The target is a glutamine amidotransferase domain-containing protein from the FCB group.

Target sequence: MAVFPGGFPRVLILDYSVDRSEGPLFSKYVPSGSEAIVSSVFSGDGIPSASSFSHVMHTGSSLSICVDADFVPEAAGIVEECVGLGIPQVGVCYGHQLLCRALLGPEAVGRCPEGIEAGWMDVDMMGSGLKIPGASGRVRVLQSHFDRVEAVPAGAEIVASNGHTRIQAFVDGSRRLMGFQFHPEFDREDGNNMFRRDRELLEVNGIDVDEVLAGGPSIDTGAVFFGYFFGGRWFHR

Starting nanobody, numbered sequentially along the chain: QVQLQESGGGLVQAGGSLRLSCAVSGINFKFLQMYWYRQAPGKQRELVAIIDSRDGTNYADSAKGRFTISRDNTKNTVYLQMDNLKPEDTAVYYCNAVDWTGQYWGQGTQVTVSS

Here is the predicted structure of the unmutated complex.
């Protein structure tokens, strides 16, 4: 756990979801004894300065990272502020893409040329990702994305991949960044509820939803992946 | 051949109202995320409002409480109801549609608010 001024950890959760549903899912994984502050990028109050937080989490969104939204420059500013202050950050799906776009520009992200990846899908852990406690070499995770990361910052390590998307996760120990294209925050029930809600969209994209609903994650992905993020052994001190 | 056609712009006095429409063809409308943007002369284009495929909405601060985005999937149309208009709302308003196939823009409609 990183030490910060002012005592116990305070975690900023930047919620990029249009319906504001993602922030509460992330709050479940903030360590006990920590304060979680959920801030929607759609609220009128702007994005808080990172300087009073020990960690920042960037949620997913139904928005495309390839579409310019008014909050993107401000969010990119927070990403850069955190890097400068040494505040660890994790991004999930949209947030994963935002980290890379903020640091490398729009060319670091793009639309998936293979189309949507959606369902309970396998990713192959690699490199230092094989050291994540509770994650074996192949992990089944929730996927739901039309965009992906095409490039990570120089010196970052790709720690998960699959046939659809080369960069499924990355770790940058020097900038204290971690990103996941998949969604660790959904358990089987929450994930399958999302797939039922999206049935028609998935079926027009050729996905057999009944087959998806029979699946689920291979591990407690939220506990495993967010536990690794908060554990702090993945970055330089 | 995806087409987005805005309409409903025009000249209105401060405090007045306008309703913009954006009719969409050539794509399955019910899966679209729909956006309204605006661009005033000499300024960068800015987001005004979002409605996703599930009728979830969000607004820029300048629009909150005055503007309402809505959609009618039977008419393949998104709307922006603009109330209590101010001279600073003067801009070309663009609709924008996004789904897994890409991003699509309309040509824009001029809104002019006089004092």
């Amino acid at each position: 756990m990183a030490v910060f001024p002012g005592g116990f950890p305070r975690v900023l959760i930047l919620d990029y979801s249009v319906d504001r549903s993602e922030g509460p899912l992330f709050s479940k994984y903030v360590p006990s004894g920590s304060e979680a502050i959920v801030s929607s990028v759609f609220s009128g109050d702007g994005i808080p300065s990172a300087s009073s937080f020990s960690h920042v989490m960037h949620t997913g969104s139904s928005l495309s990272i390839c579409v310019d939204a008014d909050f993107v420059p401000e969010a990119a500013g927070i990403v850069e502020e955190c890097v400068g202050l040494g505040i660890p950050q994790v991004g999930v799906c949209y947030g994963h893409q935002l980290l890379c776009r903020a640091l490398l520009g729009p060319e670091a992200v793009g639309r998936c040329p293979e189309g949507i990846e959606a369902g309970w899908m396998d990713v192959d852990m690699m490199g230092s990702g094989l050291k994540i406690p509770g994650a074996s070499g192949r992990v089944r995770v929730l996927q739901s994305h039309f965009d992906r990361v095409e490039a990570v910052p120089a010196g970052a390590e790709i720690v998960a991949s699959n046939g659809h998307t080369r960069i499924q996760a990355f770790v940058d120990g020097s900038r204290r960044l971690m990103g996941f294209q998949f969604h660790p925050e959904f358990d089987r029930e929450d994930g399958n509820n999302m797939f039922r809600r999206d049935r028609e969209l998935l079926e027009v994209n050729g996905i057999d939803v009944d087959e998806v609903l029979a699946g689920g994650p291979s591990i407690d992905t939220g506990a495993v992946f967010f536990g690794y993020f908060f554990g702090g052994r993945w970055f330089h001190r | 051949q995806v087409q987005l056609q805005e309409s409903g712009g025009g000249l209105v006095q401060a405090g007045g109202s306008l309703r913009l429409s954006c009719a969409v063809s050539g794509i399955n409308f019910k899966f679209l995320q729909m956006y309204w943007y605006r661009q005033a002369p000499g300024k960068q284009r800015e987001l005004v409002a979002i409605i996703d495929s599930r009728d979830g909405t969000n607004y820029a601060d300048s629009a909150k409480g005055r503007f309402t985005i809505s959609r009618d999937n039977t008419k393949n149309t998104v709307y922006l109801q603009m109330d209590n208009l101010k001279p600073e709302d003067t801009a070309v308003y663009y609709c924008n549609a996004v789904d897994w196939t890409g991003q699509y823009w309309g040509q824009g409609t001029q809104v002019t608010v006089s004092s």

All structures and outcomes here are model predictions, and none has been checked by experiment.

What does p.Val98Leu, in the binder's CDR3, do?

Predicted affinity stays about level, and the starting design is kept. Valine rests against target Val67, and the longer leucine also reaches target Ser64, while binder Asp61 loses touch with target Gly44. Extra hydrophobic bulk here seems tolerated but unrewarded.

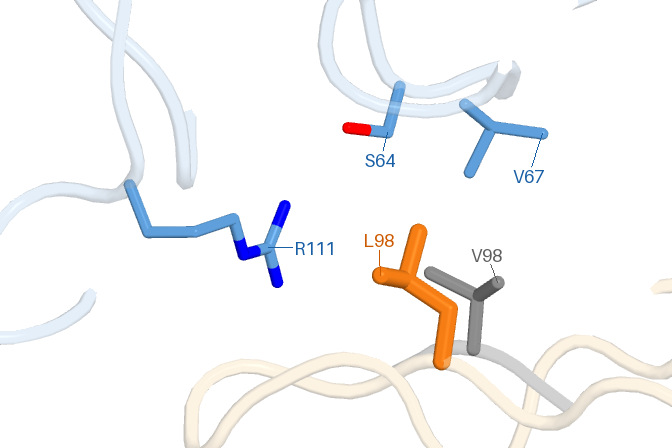
The p.Val98Leu swap near target Ser64, Val67 and Arg111, with the old side chain gray, the new one orange and target residues blue. In every panel, a dashed line is a polar contact in that particular model; the text goes by what most predictions agree on, which may be fewer bonds.

How does the CDR1 pair p.Phe31Asn + p.Tyr35Ile fare?

It scores far below the starting design. Binder Phe31 lies against a target helix at Glu200, Leu201 and Val204, and binder Tyr35 meets target Leu63. The variant cannot be placed reliably on the target. Losing broad aromatic surfaces is a plausible cause, though either swap could be responsible.

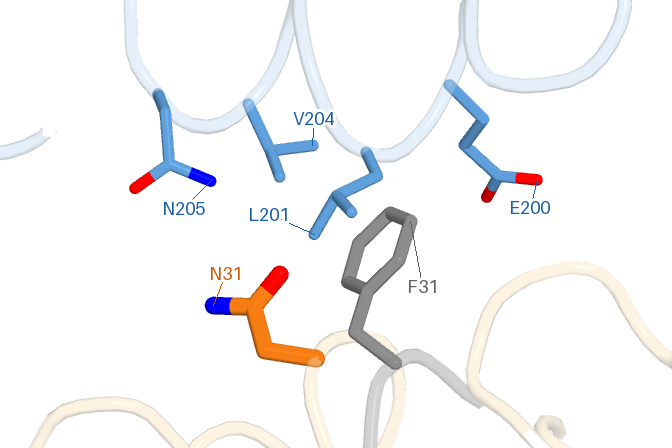
The p.Phe31Asn swap beside target Glu200, Leu201 and Val204.

What about p.Arg54Tyr + p.Asp99Met, in CDR2 and CDR3?

Predicted affinity falls sharply. Binder Arg54 forms a salt bridge with target Asp198, which neutral tyrosine cannot reproduce, while binder Asp99 hydrogen-bonds to target Arg111 through its backbone. The new contacts are uncertain, and the two effects cannot be separated.

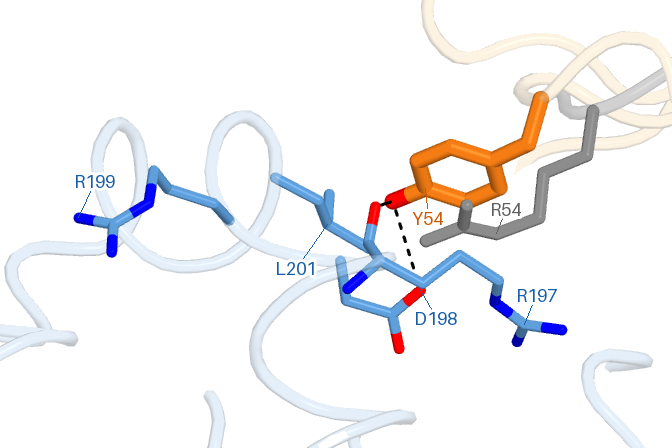
The p.Arg54Tyr swap near target Arg197 and Asp198.

What follows from p.Asp52Asn + p.Gly102Leu, in the same two loops?

This variant ranks far lower than the start. Binder Asp52 only grazes target Val18 and Ser62, as binder Gly102 does target Arg111. Such light contacts do not explain the drop, and the variant has no dependable modelled position.

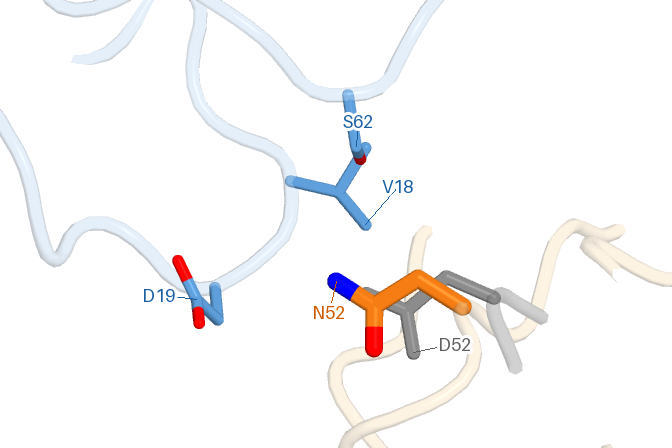
The p.Asp52Asn swap near target Val18, Asp19 and Ser62.

How does p.Gln33Tyr in CDR1 compare?

It is a much poorer predicted binder. The glutamine sits against target Ser62 and hydrogen-bonds to its backbone. A rigid ring may not fit so close to this target loop, although the model leaves its placement unresolved.

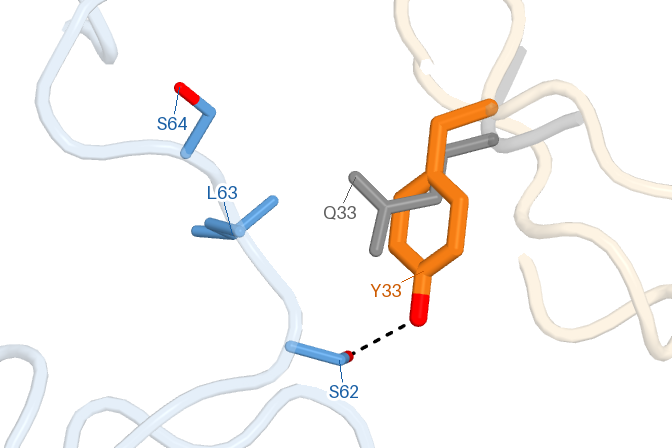
The p.Gln33Tyr swap beside target Ser62, Leu63 and Ser64.

What happens with p.Asp99Pro in CDR3?

Predicted affinity falls, and no clear binding arrangement emerges. Proline lacks an amide hydrogen and restricts loop shape, so it may disturb the backbone hydrogen bond between binder Asp99 and target Arg111.

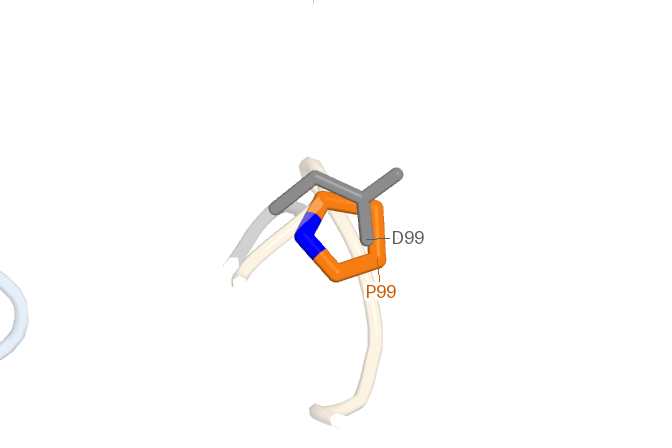
The p.Asp99Pro swap, with no target residue near enough to draw.

And p.Phe31Trp + p.Asp99Pro together?

The pair also scores below the starting design. Tryptophan enlarges the ring that meets target Glu200, Leu201 and Val204, but where it settles is unclear. Since proline alone already ranks lower, this says little about tryptophan.

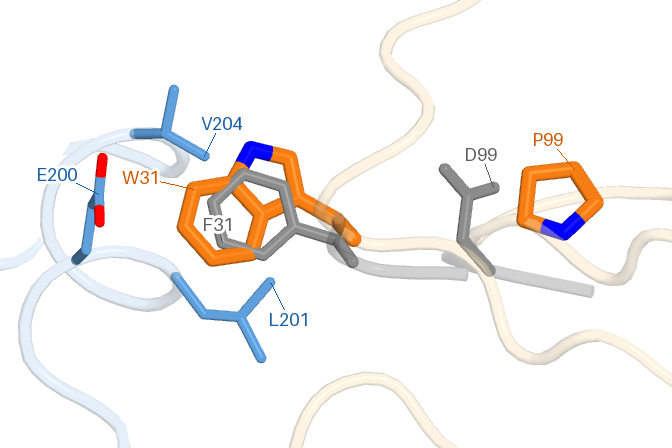
The p.Phe31Trp + p.Asp99Pro swaps, with target Glu200, Leu201 and Val204.

What is the effect of p.Asp52Tyr in CDR2?

Predicted affinity is far lower. The aspartate only brushes target Val18 and Ser62, yet with tyrosine the binder has no trustworthy placement. There may be too little room for a ring, or the acidic group may matter more than its contacts suggest.

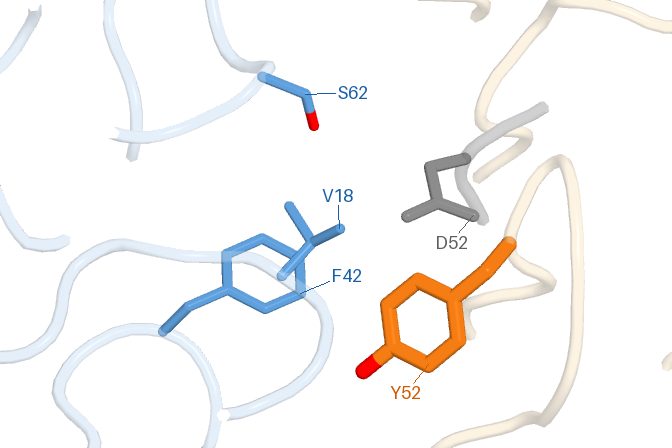
The p.Asp52Tyr swap near target Val18, Phe42 and Ser62.

Where does p.Val98Asp in CDR3 rank?

It ranks higher than the start and becomes the best design so far. Aspartate keeps valine's contact with target Val67 and adds a salt bridge to target Arg111. Because leucine here makes little difference, the complementary charge is the likely benefit.

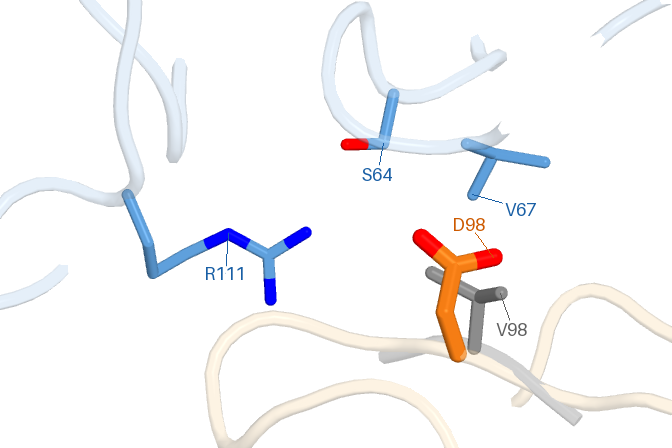
The p.Val98Asp swap near target Ser64, Val67 and Arg111.

With binder Asp98 in place, how does p.Trp100Ile in CDR3 do?

It is a poorer predicted binder than the best design so far. Tryptophan spans target Phe146, Leu201, Val204 and Asn205 and hydrogen-bonds to Asn205. Isoleucine keeps Phe146 and meets target Arg111, bonding to it through the binder's backbone, but loses the three helix residues. The large ring's reach probably matters.

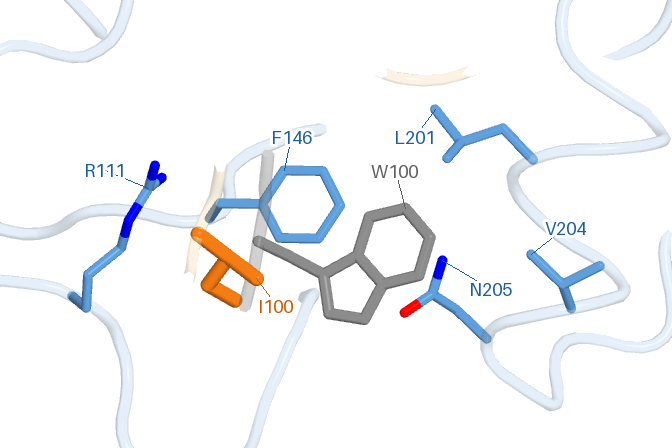
The p.Trp100Ile swap among target Arg111, Phe146, Leu201 and Asn205.

What does p.Gly56Ser in CDR2 change?

Predicted affinity rises, and the swap is carried forward. Glycine scarcely reaches target Val18, whereas serine rests against target Asp19. Elsewhere, binder Leu47 trades a backbone hydrogen bond to target Asp70 for contact with Ala69, and binder Ile50 leaves target Val18. A small polar side chain may suit this loop, though the other shifts could contribute.

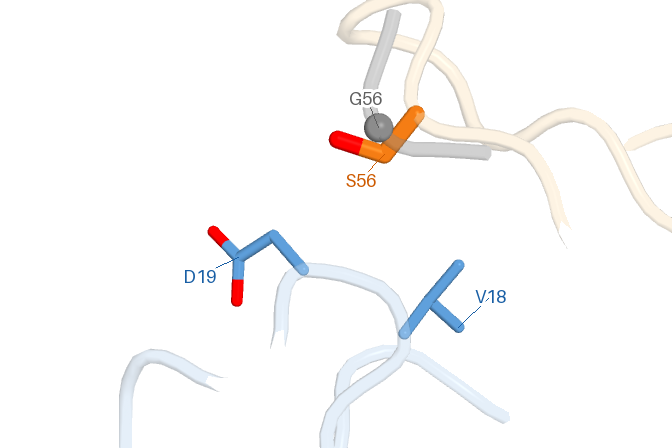
The p.Gly56Ser swap beside target Val18 and Asp19.

How does p.Asn58Ile + p.Asp99Ala, in CDR2 and CDR3, turn out?

The variant scores below the best design so far. Isoleucine still meets target Phe42 but replaces asparagine's hydrogen bond to the backbone of target Val18 with simple packing. Alanine preserves the binder's backbone bond to target Arg111. Binder Gln33 and Gln103 gain contacts, but binder Ile50 and Lys64 lose target Phe42, and binder Asp52 loses a hydrogen bond to target Ser62. These losses suggest disruption around position 58, without clearing the alanine.

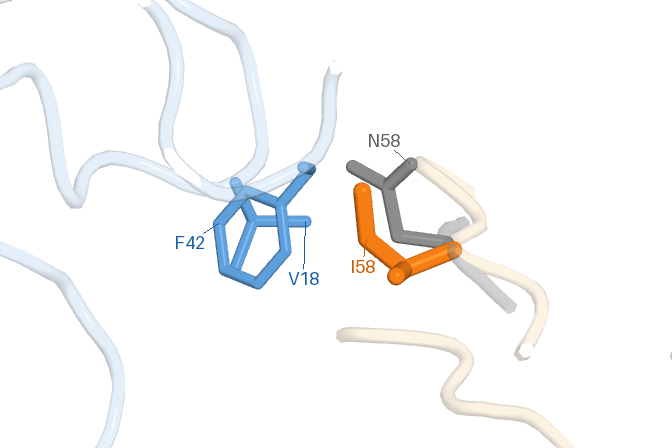
The p.Asn58Ile swap beside target Val18 and Phe42.

What comes of p.Arg54Gly in CDR2?

Predicted affinity falls steeply. Arginine lies along target Arg197, despite their like charges, and pairs with target Asp198, while glycine makes no lasting contact. The hydrogen bonds from binder Asp52 to target Ser62 and from binder Gly102 to target Arg111 also disappear. The arginine appears to anchor the binder to this helix.

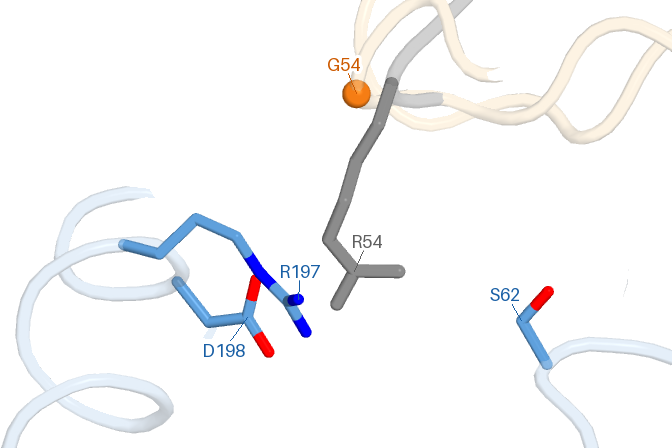
The p.Arg54Gly swap near target Ser62, Arg197 and Asp198.

What about p.Gln33Asn + p.Asn58Gly, in CDR1 and CDR2?

This is a much better predicted binder, and both swaps join the best design so far. The shorter amide at 33 keeps the hydrogen bond to the backbone of target Ser62 but gives up its other contacts with that residue. Glycine at 58 loses the bond to target Val18 and only skims it and Phe42. Binder Lys64 gains a hydrogen bond to the backbone of target Ser43, while binder Trp100 leaves target Val204. The contacts alone do not explain so large a gain. Smaller residues may relieve crowding, but neither swap can be credited separately.

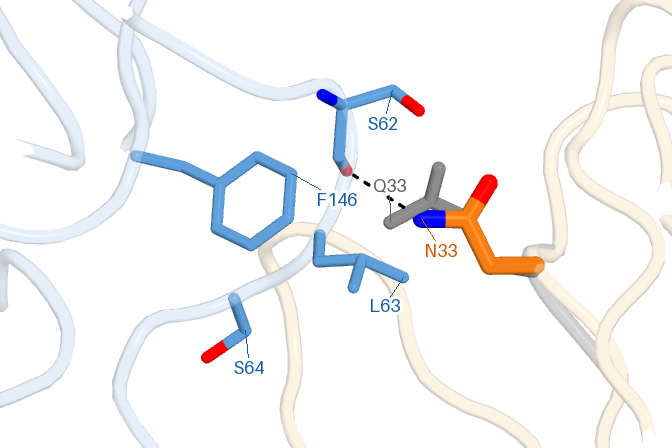
The p.Gln33Asn swap near target Ser62, Leu63 and Ser64.

Where does the CDR2 pair p.Ser56Gly + p.Gly58Tyr stand?

It ranks lower than the best design so far. Removing the serine gives up packing against target Val18 and Asp19. Tyrosine meets target Phe42 and hydrogen-bonds to target Asp70, but binder Ile50 and Lys64 lose their hold on Phe42. Undoing a favorable serine probably costs something, and the ring may also displace its neighbors.

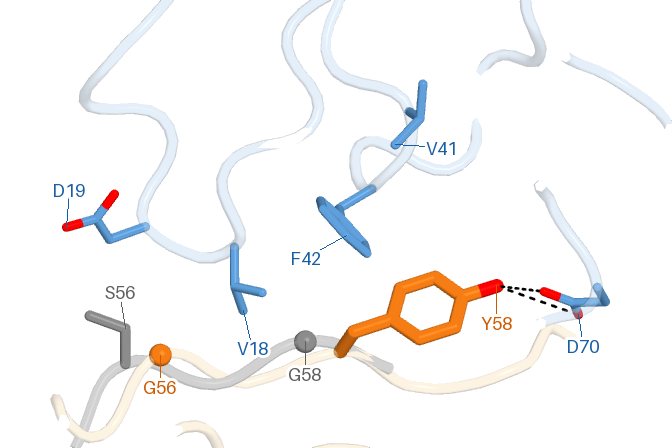
The p.Ser56Gly + p.Gly58Tyr swaps, with target Val18, Asp19, Phe42 and Asp70.

How does p.Arg54Tyr + p.Gly58Lys, also in CDR2, compare?

Predicted affinity is much lower. Tyrosine touches target Ser62, Arg197 and Asp198, but offers Asp198 a hydrogen bond in place of a salt bridge. Lysine lies against target Val18 and Phe42 and brings positive charge near target Arg20. Either electrostatic change could outweigh the added packing.

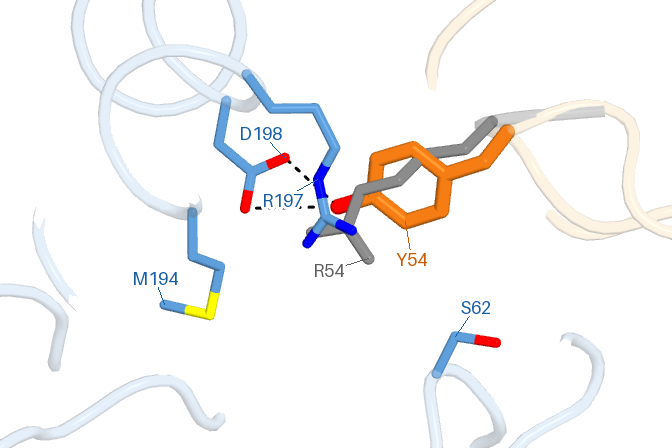
The p.Arg54Tyr swap among target Ser62, Met194, Arg197 and Asp198.

And p.Ile50Tyr + p.Gly58Met, in the same loop?

The pair scores far below the best design so far. Binder Ile50 bridges target Phe42 and Leu63. Tyrosine keeps Leu63, exchanges Phe42 for Val18 and hydrogen-bonds to target Ser62, while methionine reaches Phe42 and Leu63. Meanwhile binder Tyr35 loses Leu63, and binder Tyr37 loses its bond to the backbone of target Asp68. The combined bulk seems to push established contacts apart.

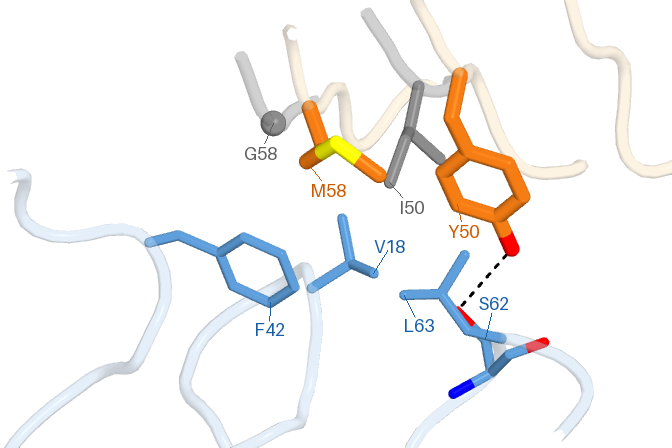
The p.Ile50Tyr + p.Gly58Met swaps, with target Val18, Phe42, Ser62 and Leu63.

Which design ranks highest overall?

It carries p.Gln33Asn + p.Gly56Ser + p.Asn58Gly + p.Val98Asp, scores far above the start and has a confidently predicted interface.

Final sequence: QVQLQESGGGLVQAGGSLRLSCAVSGINFKFLNMYWYRQAPGKQRELVAIIDSRDSTGYADSAKGRFTISRDNTKNTVYLQMDNLKPEDTAVYYCNADDWTGQYWGQGTQVTVSS

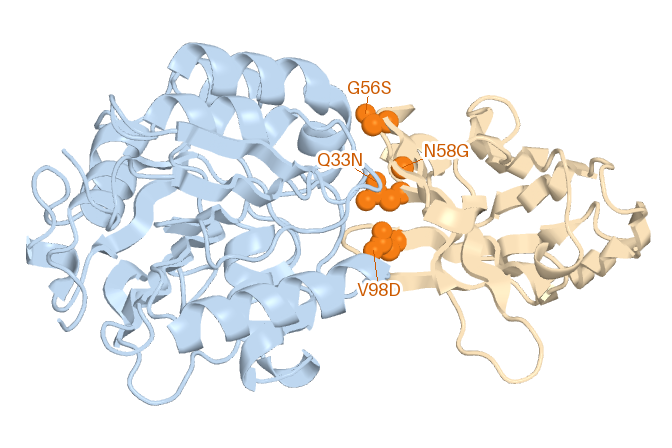
The final complex, with the target pale blue, the binder pale orange and side chains that differ from the start as orange spheres.

What does this target want from a binder?

The predictions favor complementary charges, with binder Arg54 facing target Asp198 and binder Asp98 facing target Arg111. They favor aromatic rings against the target helix around Leu201, supplied by binder Trp100 and probably Phe31. Beside target Ser62 they favor compact hydrogen-bonding residues, binder Asn33 and Asp52, while binder Tyr35 and Ile50 cover target Leu63. Near target Val18, Asp19 and Phe42, they favor serine at binder position 56 and apparently glycine at 58, though that position changes only in paired swaps.

They disfavor tyrosine at binder positions 33 and 52, proline at 99, and the loss of Arg54 or Trp100. Variants with added bulk at 50 or 58 also rank lower, a reminder that new contacts can come at the expense of existing ones.